# A minibinder interface on a cyanobacterial NUDIX hydrolase

The target is a NUDIX hydrolase from Cyanobacteriota, possibly a single domain of the full protein. The site combines strands and loops rich in aromatic residues with a neighboring stretch of glutamates. A 70-residue helical minibinder faced it mainly through helices 2 and 3.

Target sequence: MTLPKRWKLLHSHLAFDHPWCQVRQDTVQLPNQTIIDDYFVSIRPEVAMIVPITPEGTILFVRQYRHGVQKVLLELPAGHFYPPEESAEVAARREFEEETGYQSQDWKFLGVLYDNPPKDTNGIHVFLAQNIHQVGEQHLDITEEIELVFIPINEVMDTIFRGKICVSGTIAALVMALHGM

Starting binder: SEEAERLERELEELAREFKRLAKETKSASKRKRARDALIAVRMYLPQGGKEIDSMRRHVAFFKELVKELQ

In silico complex, binder last:
């Protein structure tokens, strides 16, 4: 039994390029020497995601419309960043305050998740923020309409079971944050 | 080419302008939009195979956005 091997990137060009949406088309050589010239990859910014816990043992979620699935979903706070310009933690702190109006002085990096690694370039950098507290109002973009929802930690697994939390990155981050609590 | 190099330099200048707007603009919404634009320019610049017409369209788009965010 052989281990999976990397493919060889032979050529790449932008098959779709708009400032808000870039898709590259890769020509790759598989380990068996087969060449595929139509492998499409969405070029996406990195994501910082926050599992924010109040002193009372509740987790702060955001509820918002997601146009890709055309549904209102319950998710952890998260936002885009570009690593050369700012670190994942700096981005996490900034996005958390902007989306919720909350801050924390107690941050822990939990790791990186990939929600669509065959086709998306980005990772999700997950942080635990404990003892969160409100410091101001939300500062939302014109396309954002965000409701804050607090759920006790001991109800989170049941909320997932009932299908009320159904975003895969959010569920994975919750597992990372709540293991050993 | 000389035109490609000039357009890439214009994109770098636009990135610096969006970085400034993301810090200095009074409106929180405009600051966030400037940051999103900065990310978009930075993600675009290192891509290989950028065509001149593509770079021109990106430059024009971002120049208009800078005006809107000031």
């Amino acid at each position: 039994m052989t281990l999976p091997k990397r493919w060889k990137l032979l050529h790449s060009h932008l098959a779709f390029d708009h400032p808000w949406c870039q898709v590259r088309q890769d020509t790759v050589q598989l380990p068996n020497q087969t060449i595929i010239d139509d492998y499409f990859v969405s070029i996406r910014p990195e994501v910082a995601m926050i599992v924010p816990i109040t002193p009372e043992g509740t987790i702060l979620f955001v509820r918002q419309y997601r146009h890709g699935v055309q549904k209102v979903l319950l998710e952890l706070p998260a936002g885009h960043f570009y690593p050369p310009e700012e670190s994942a933690e700096v981005a996490a702190r900034r996005e958390f305050e902007e989306e919720t109006g909350y801050q924390s002085q107690d941050w822990k990096f939990l790791g990186v998740l990939y929600d669509n690694p065959p086709k998306d370039t980005n990772g999700i950098h997950v942080f635990l923020a404990q003892n969160i507290h409100q410091v101001g109002e939300q500062h939302l973009d014109i396309t954002e309409e965000i409701e804050l929802v607090f759920i006790p930690i001991n109800e989170v697994m049941d909320t997932i079971f009932r299908g009320k939390i159904c975003v895969s990155g959010t569920i994975a981050a919750l597992v990372m944050a709540l293991h050993g609590m | 080419s000389e035109e490609a190099e000039r357009l890439e330099r214009e994109l770098e200048e636009l990135a610096r302008e969006f970085k400034r707007l993301a810090k200095e603009t009074k409106s929180a919404s405009k600051r966030k939009r400037a940051r999103d634009a900065l990310i978009a320019v930075r993600m675009y610049l290192p891509q290989g195979g950028k065509e001149i017409d593509s770079m021109r369209r990106h430059v024009a788009f971002f120049k208009e956005l800078v005006k809107e965010l000031q």

All structures were predicted, and the changes in binding came from a model's assessment of them, not from experiment. Every mutation was made in the binder, and each mutant was compared with the baseline, the best design up to that point.

## Helix 2 and the charged contacts

D36E, in helix 2, ranked about level with the starting design and was not kept. Asp36 only grazed target Trp20, while the longer glutamate reached target His80, packing against it and forming a hydrogen bond. The new contact brought no evident advantage.

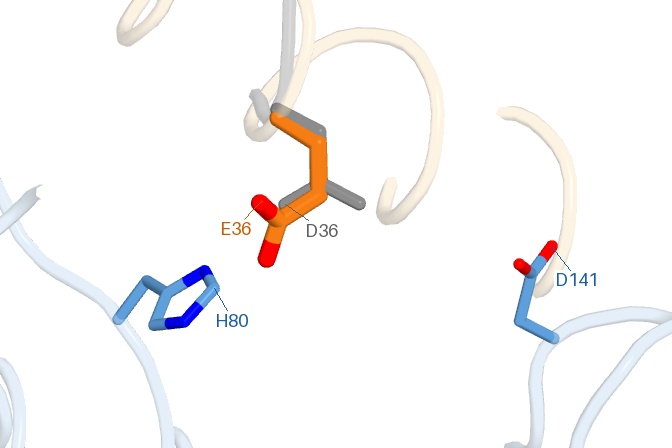
D36E near target His80 and Asp141, with the old side chain in gray, the new one in orange and target residues in blue. These views use one predicted model apiece and draw its polar contacts as dashes; the discussion ignores those that don't recur across predictions.

A28R, also in helix 2, ranked higher and became the baseline. Ala28 had rested on target His139. Arginine kept that contact, added packing on target Glu98 and Leu140, hydrogen-bonded to the Glu98 backbone and formed a salt bridge with Glu144. A long cation plausibly suited this acidic patch, although binder Lys32 lost its own bridge to Glu144 and contacts shifted elsewhere too.

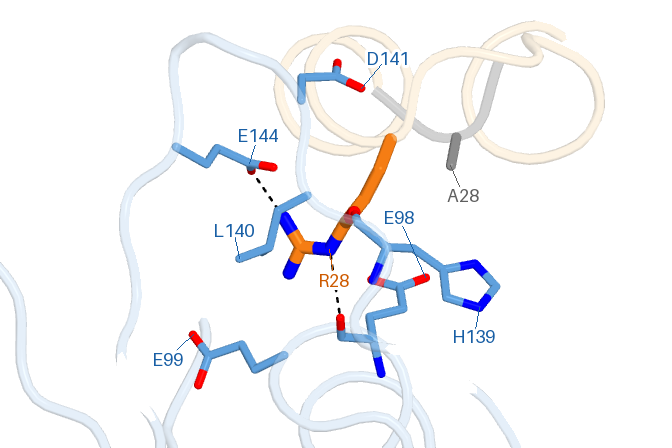
A28R beside target Glu98, His139, Leu140 and Glu144.

R31T/R57K was expected to reduce affinity sharply. Position 31, in helix 2, made no stable contact with either side chain. In helix 3, Arg57 had formed a salt bridge with target Asp17, which lysine failed to hold despite its matching charge. Losing the reach and hydrogen-bonding geometry of arginine was a likely cause, though an indirect effect of Thr31 could not be excluded.

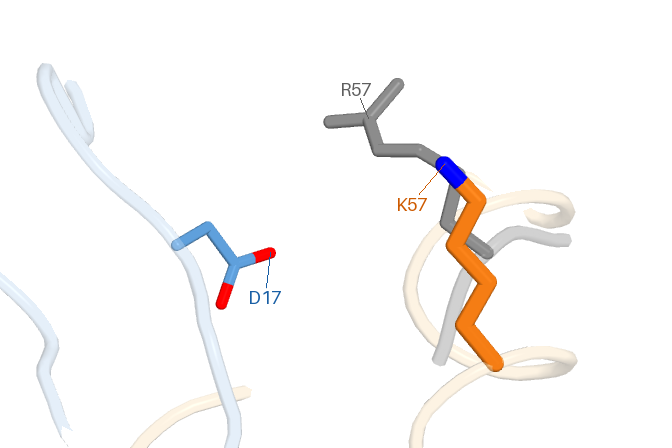
R57K and target Asp17.

## The Pro19–Trp20 loop and the Tyr82 patch

For P46A/F62W the predicted effect was positive, and both mutations entered the baseline. Position 46, at the end of helix 2, only brushed target Tyr82 before and after. In helix 3, Phe62 had packed on target Pro19, and the larger tryptophan covered Trp20 as well. That wider nonpolar contact may explain the gain, but neither mutation was tested alone.

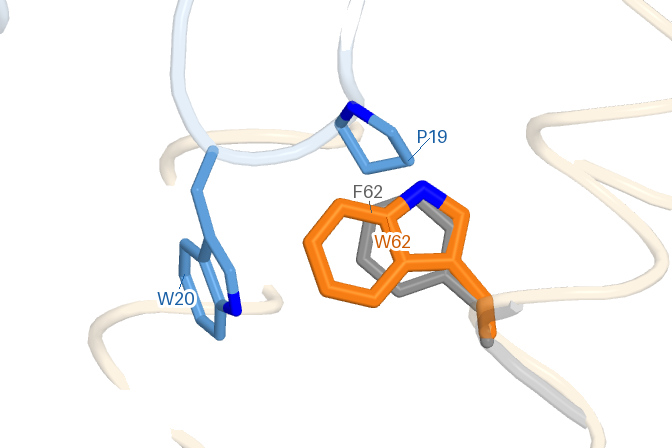
F62W against target Pro19 and Trp20.

R28A/W62Y ranked lower. Alanine still touched target His139, as arginine did in this baseline, whereas Tyr62 retained target Pro19 but lost Trp20. Binder Asp36 also left Trp20. The contacts pointed to poorer coverage of that ring, without separating the two mutations.

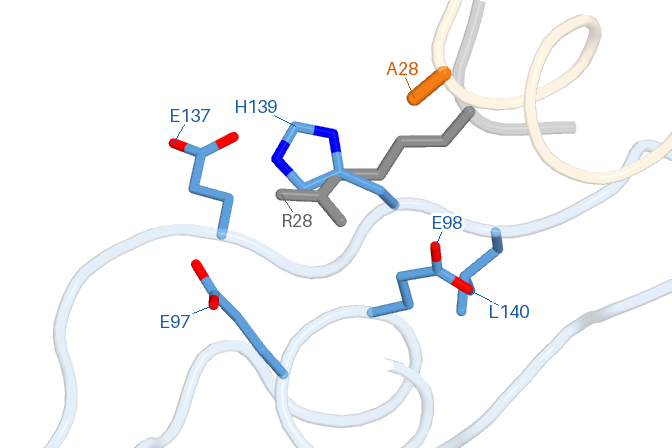
R28A near target Glu98, His139 and Leu140.

A37W/I39Y, both in helix 2, was computed to be highly unfavorable. Ala37 had lain at the edge of target Trp20, and Ile39 had packed on target His80, Phe81 and Tyr82. The mutant could not be placed on the target with confidence, so crowding by the two large rings remained only a guess.

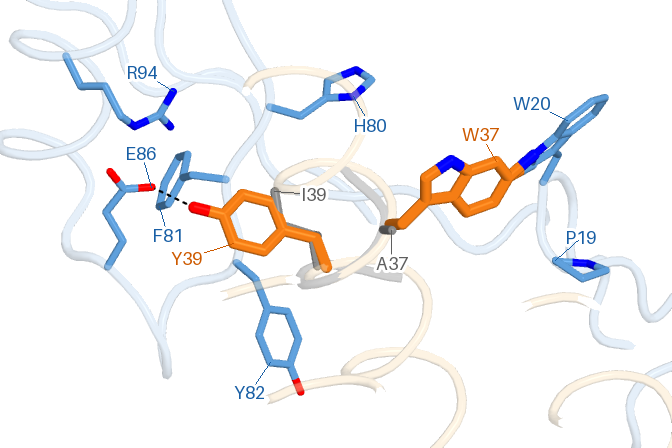
A37W/I39Y with target Trp20, His80, Phe81 and Tyr82.

M43L/A46R left the ranking essentially unchanged and was set aside. Met43, in helix 2, had spanned target Ile43, Arg44, Pro45 and Tyr82, and the shorter, branched leucine reached only Pro45 and Tyr82. Arg46 packed on Tyr82 more fully than alanine had, perhaps offsetting the loss.

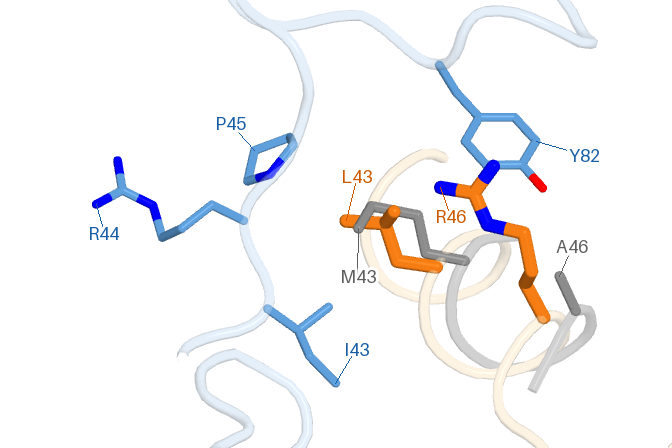
M43L/A46R beside target Ile43, Arg44, Pro45 and Tyr82.

M43L/H58G ranked far lower. No reliable binding position emerged, so the new contacts were unknown. His58, in helix 3, had hydrogen-bonded to target Asp17 and packed on Pro19. Glycine can supply neither side-chain contact and tends to destabilize helices. Since Leu43 had been tolerated alongside Arg46, H58G was the likelier cause.

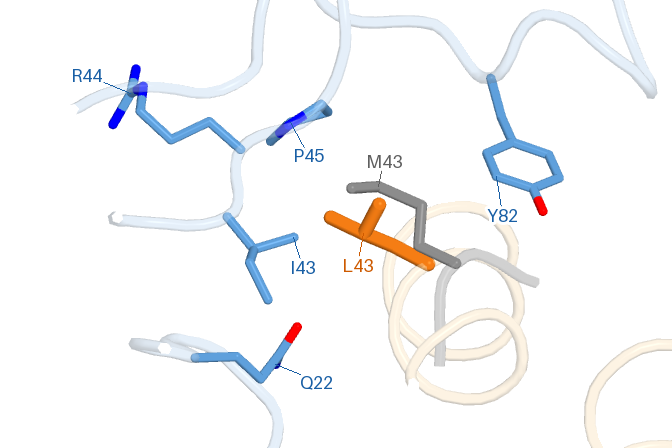
M43L near target Ile43, Arg44, Pro45 and Tyr82.

## Around Asp17, His80 and Pro45

The predicted effect of D36T/S54H was negative. Threonine packed on target Trp20, as Asp36 did in the baseline. In helix 3, histidine preserved the hydrogen bond from Ser54 to target Asp17 and added packing, but binder Arg57 lost its salt bridge there. The bulkier ring may have displaced a more useful partner.

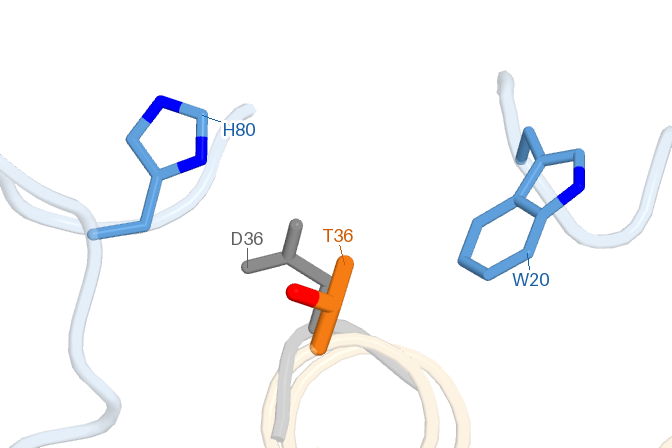
D36T between target Trp20 and His80.

I39L was expected to reduce affinity. Leucine kept the packing on target His80 and Phe81 but lost Tyr82. Because the two side chains are isomers, the result suggested that this patch was sensitive to shape as well as hydrophobicity.

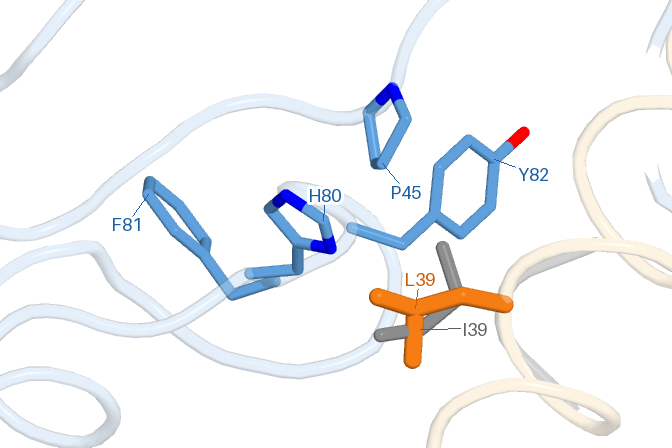
I39L with target Pro45, His80, Phe81 and Tyr82.

D36E, repeated on the current baseline, was again computed to be neutral and was dropped. Glutamate kept the packing on target Trp20 and added packing and a hydrogen bond at His80. An exposed polar bond may do little more than replace one made with water.

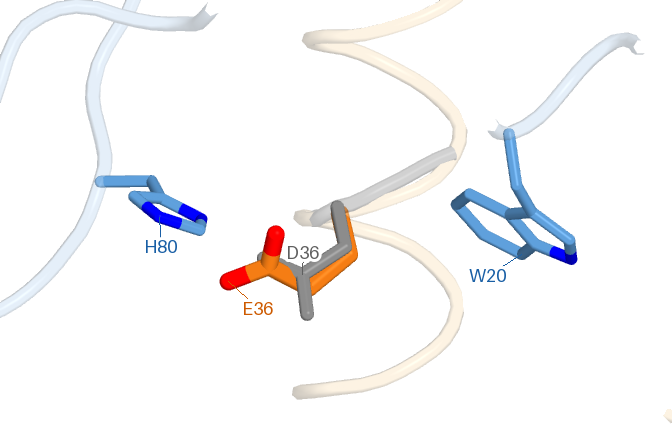
D36E alongside target Trp20 and His80.

A40M/R42L, in helix 2, was expected to enhance affinity, and this mutant became the baseline. Ala40 had touched target Trp20, while methionine extended to Pro45 too. Leu42 kept the packing of Arg42 on target Tyr82 and replaced its salt bridge to Glu85 with simple packing. Binder Ile39 also gained contact with Pro45. Fuller nonpolar burial seemed to outweigh the lost charge pair, though each mutation's share was unknown.

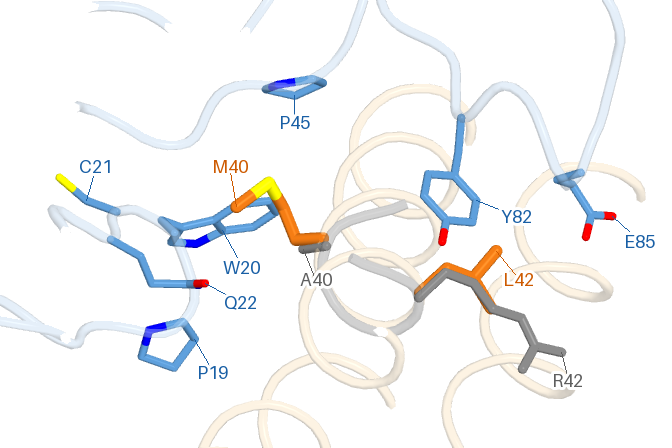
A40M/R42L among target Trp20, Pro45, Tyr82 and Glu85.

## Helix 3 and the interface rim

F61V, in helix 3, ranked much lower. Phenylalanine had lain across target His18, Pro19 and Trp20, but valine reached only Pro19. Binder Asp36 and Trp62 also lost Trp20, suggesting that the ring supported the surrounding packing as well as its own.

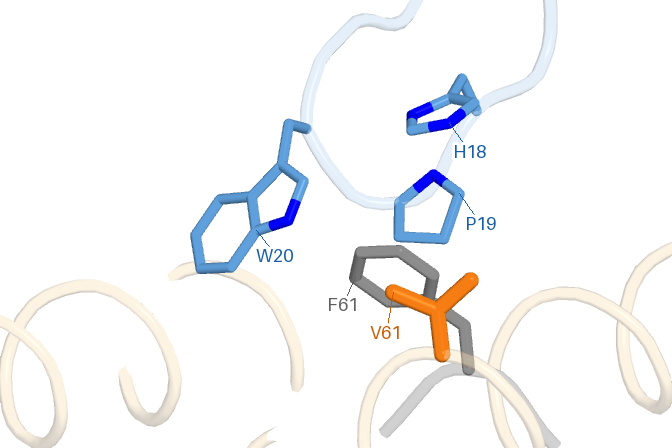
F61V facing target His18, Pro19 and Trp20.

L65E, further along helix 3, had little predicted effect and was not adopted. Leucine had packed on target Trp20, and glutamate scarcely met it, while binder Arg33 picked up contact with the ring. The position was probably exposed enough to accept a charge.

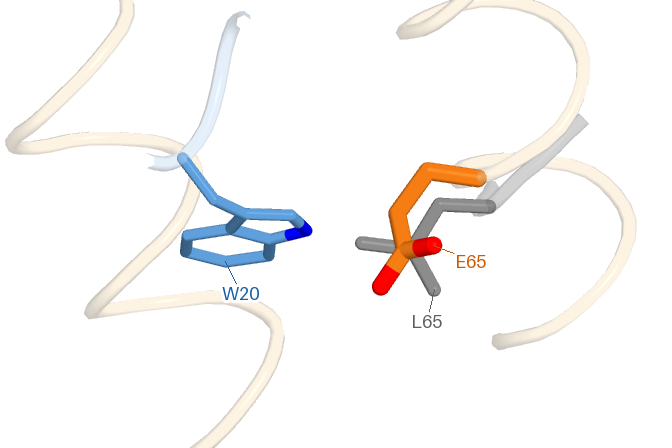
L65E next to target Trp20.

R28H ranked alongside the baseline, which stayed in place. By this stage Arg28 only skimmed target Glu98, Glu99 and Asp141, and histidine lightly touched Glu98. With its earlier salt bridge already gone, arginine apparently had little to lose.

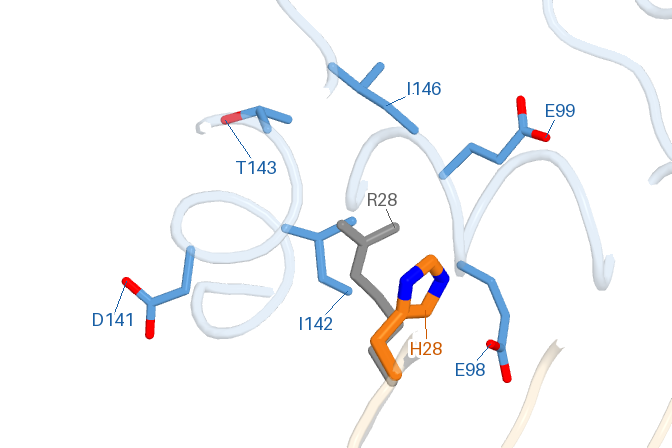
R28H near target Glu98, Glu99 and Asp141.

For I39M/H58N the predicted effect was strongly negative. Methionine kept the contacts of Ile39 with target Pro45, His80, Phe81 and Tyr82, although binder Met40 lost Pro45. Asn58 stayed on target Pro19 but lacked the histidine's hydrogen bond to Asp17, and binder Arg57 lost its bridge to that aspartate. Disruption around Asp17 was a plausible cause, as was a poorer fit at position 39.

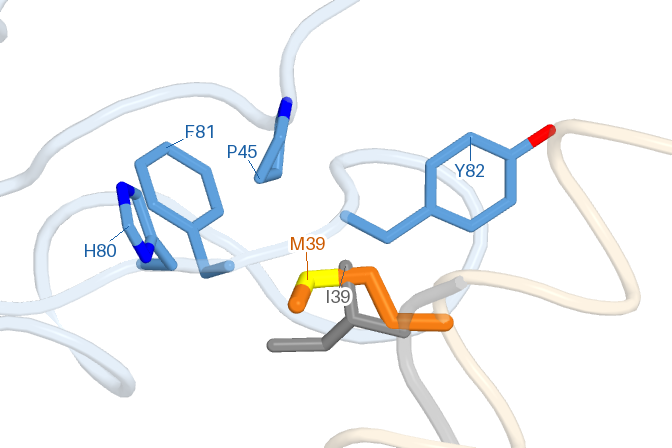
I39M against target Pro45, His80, Phe81 and Tyr82.

R28A/Q47Y was expected to leave affinity about the same and was not retained. Alanine exchanged the faint contacts of Arg28 for equally faint ones with target His139 and Leu140. In the loop after helix 2, Tyr47 traded the glutamine's hydrogen bond to target Gln22 for packing on Leu14 and Ile43, possibly an even exchange.

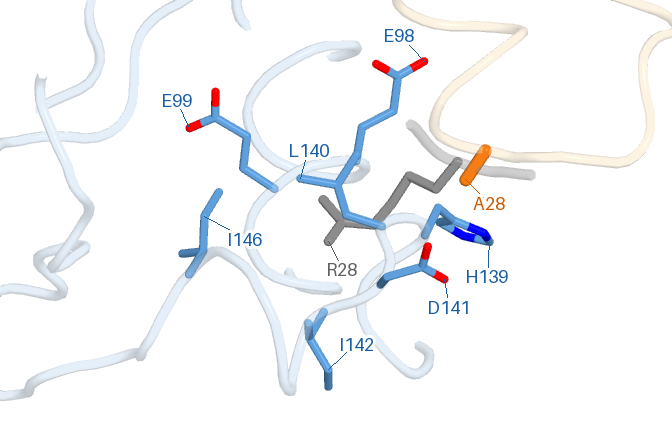
R28A near target Glu98, His139, Leu140 and Asp141.

Y44E/S54E was computed to be very unfavorable. Tyr44, in helix 2, had lightly touched target Asp17 and Gln22, and glutamate made no lasting contact. Glu54 replaced the serine's hydrogen bond with a negative charge close to Asp17. Binder Arg57 lost its salt bridge to that residue, although Lys50 gained one. Repulsion probably contributed to the drop.

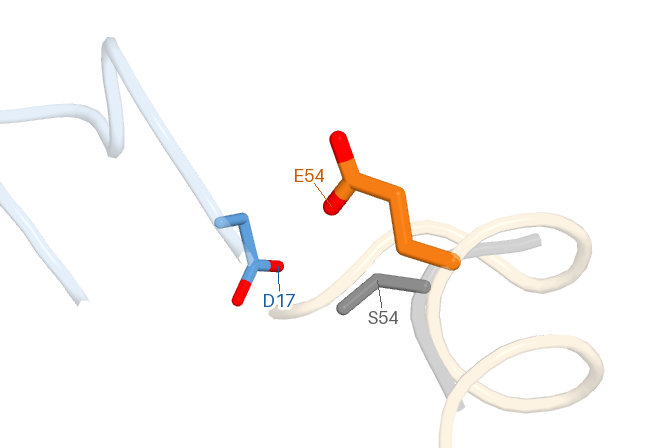
S54E beside target Asp17.

## The whole interface

The best design carried A28R/A40M/R42L/P46A/F62W. It ranked far higher than the starting binder, and its interface was predicted with confidence.

Final binder: SEEAERLERELEELAREFKRLAKETKSRSKRKRARDALIMVLMYLAQGGKEIDSMRRHVAFWKELVKELQ

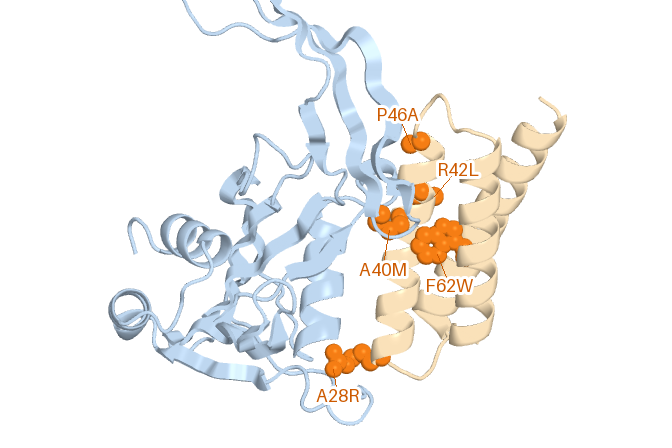
The final complex, with the target in pale blue, the binder in pale orange and side chains that differ from the start as orange spheres.

## What the target wants from a binder

The predictions favored broad nonpolar coverage of two target patches. Over His18, Pro19 and Trp20, that meant large aromatics: binder Phe61 and, on evidence from double mutants, Trp62. Around Pro45 and His80–Tyr82, it meant binder Ile39 supported by Met40, Leu42 and Met43. Shrinking Phe61 or changing Ile39 even to leucine was unfavorable.

At target Asp17, the predictions favored the polar group formed by binder Ser54, Arg57 and His58. Every mutant that altered one of these ranked lower, though always with a second mutation present. Extra bulk or negative charge at position 54, and replacement of Arg57 or His58, therefore looked like changes to avoid.

Binder positions 28, 36, 47 and 65 appeared more permissive. Arginine at 28 was favorable early on but seemed dispensable later, and an added hydrogen bond at 36 brought no predicted benefit.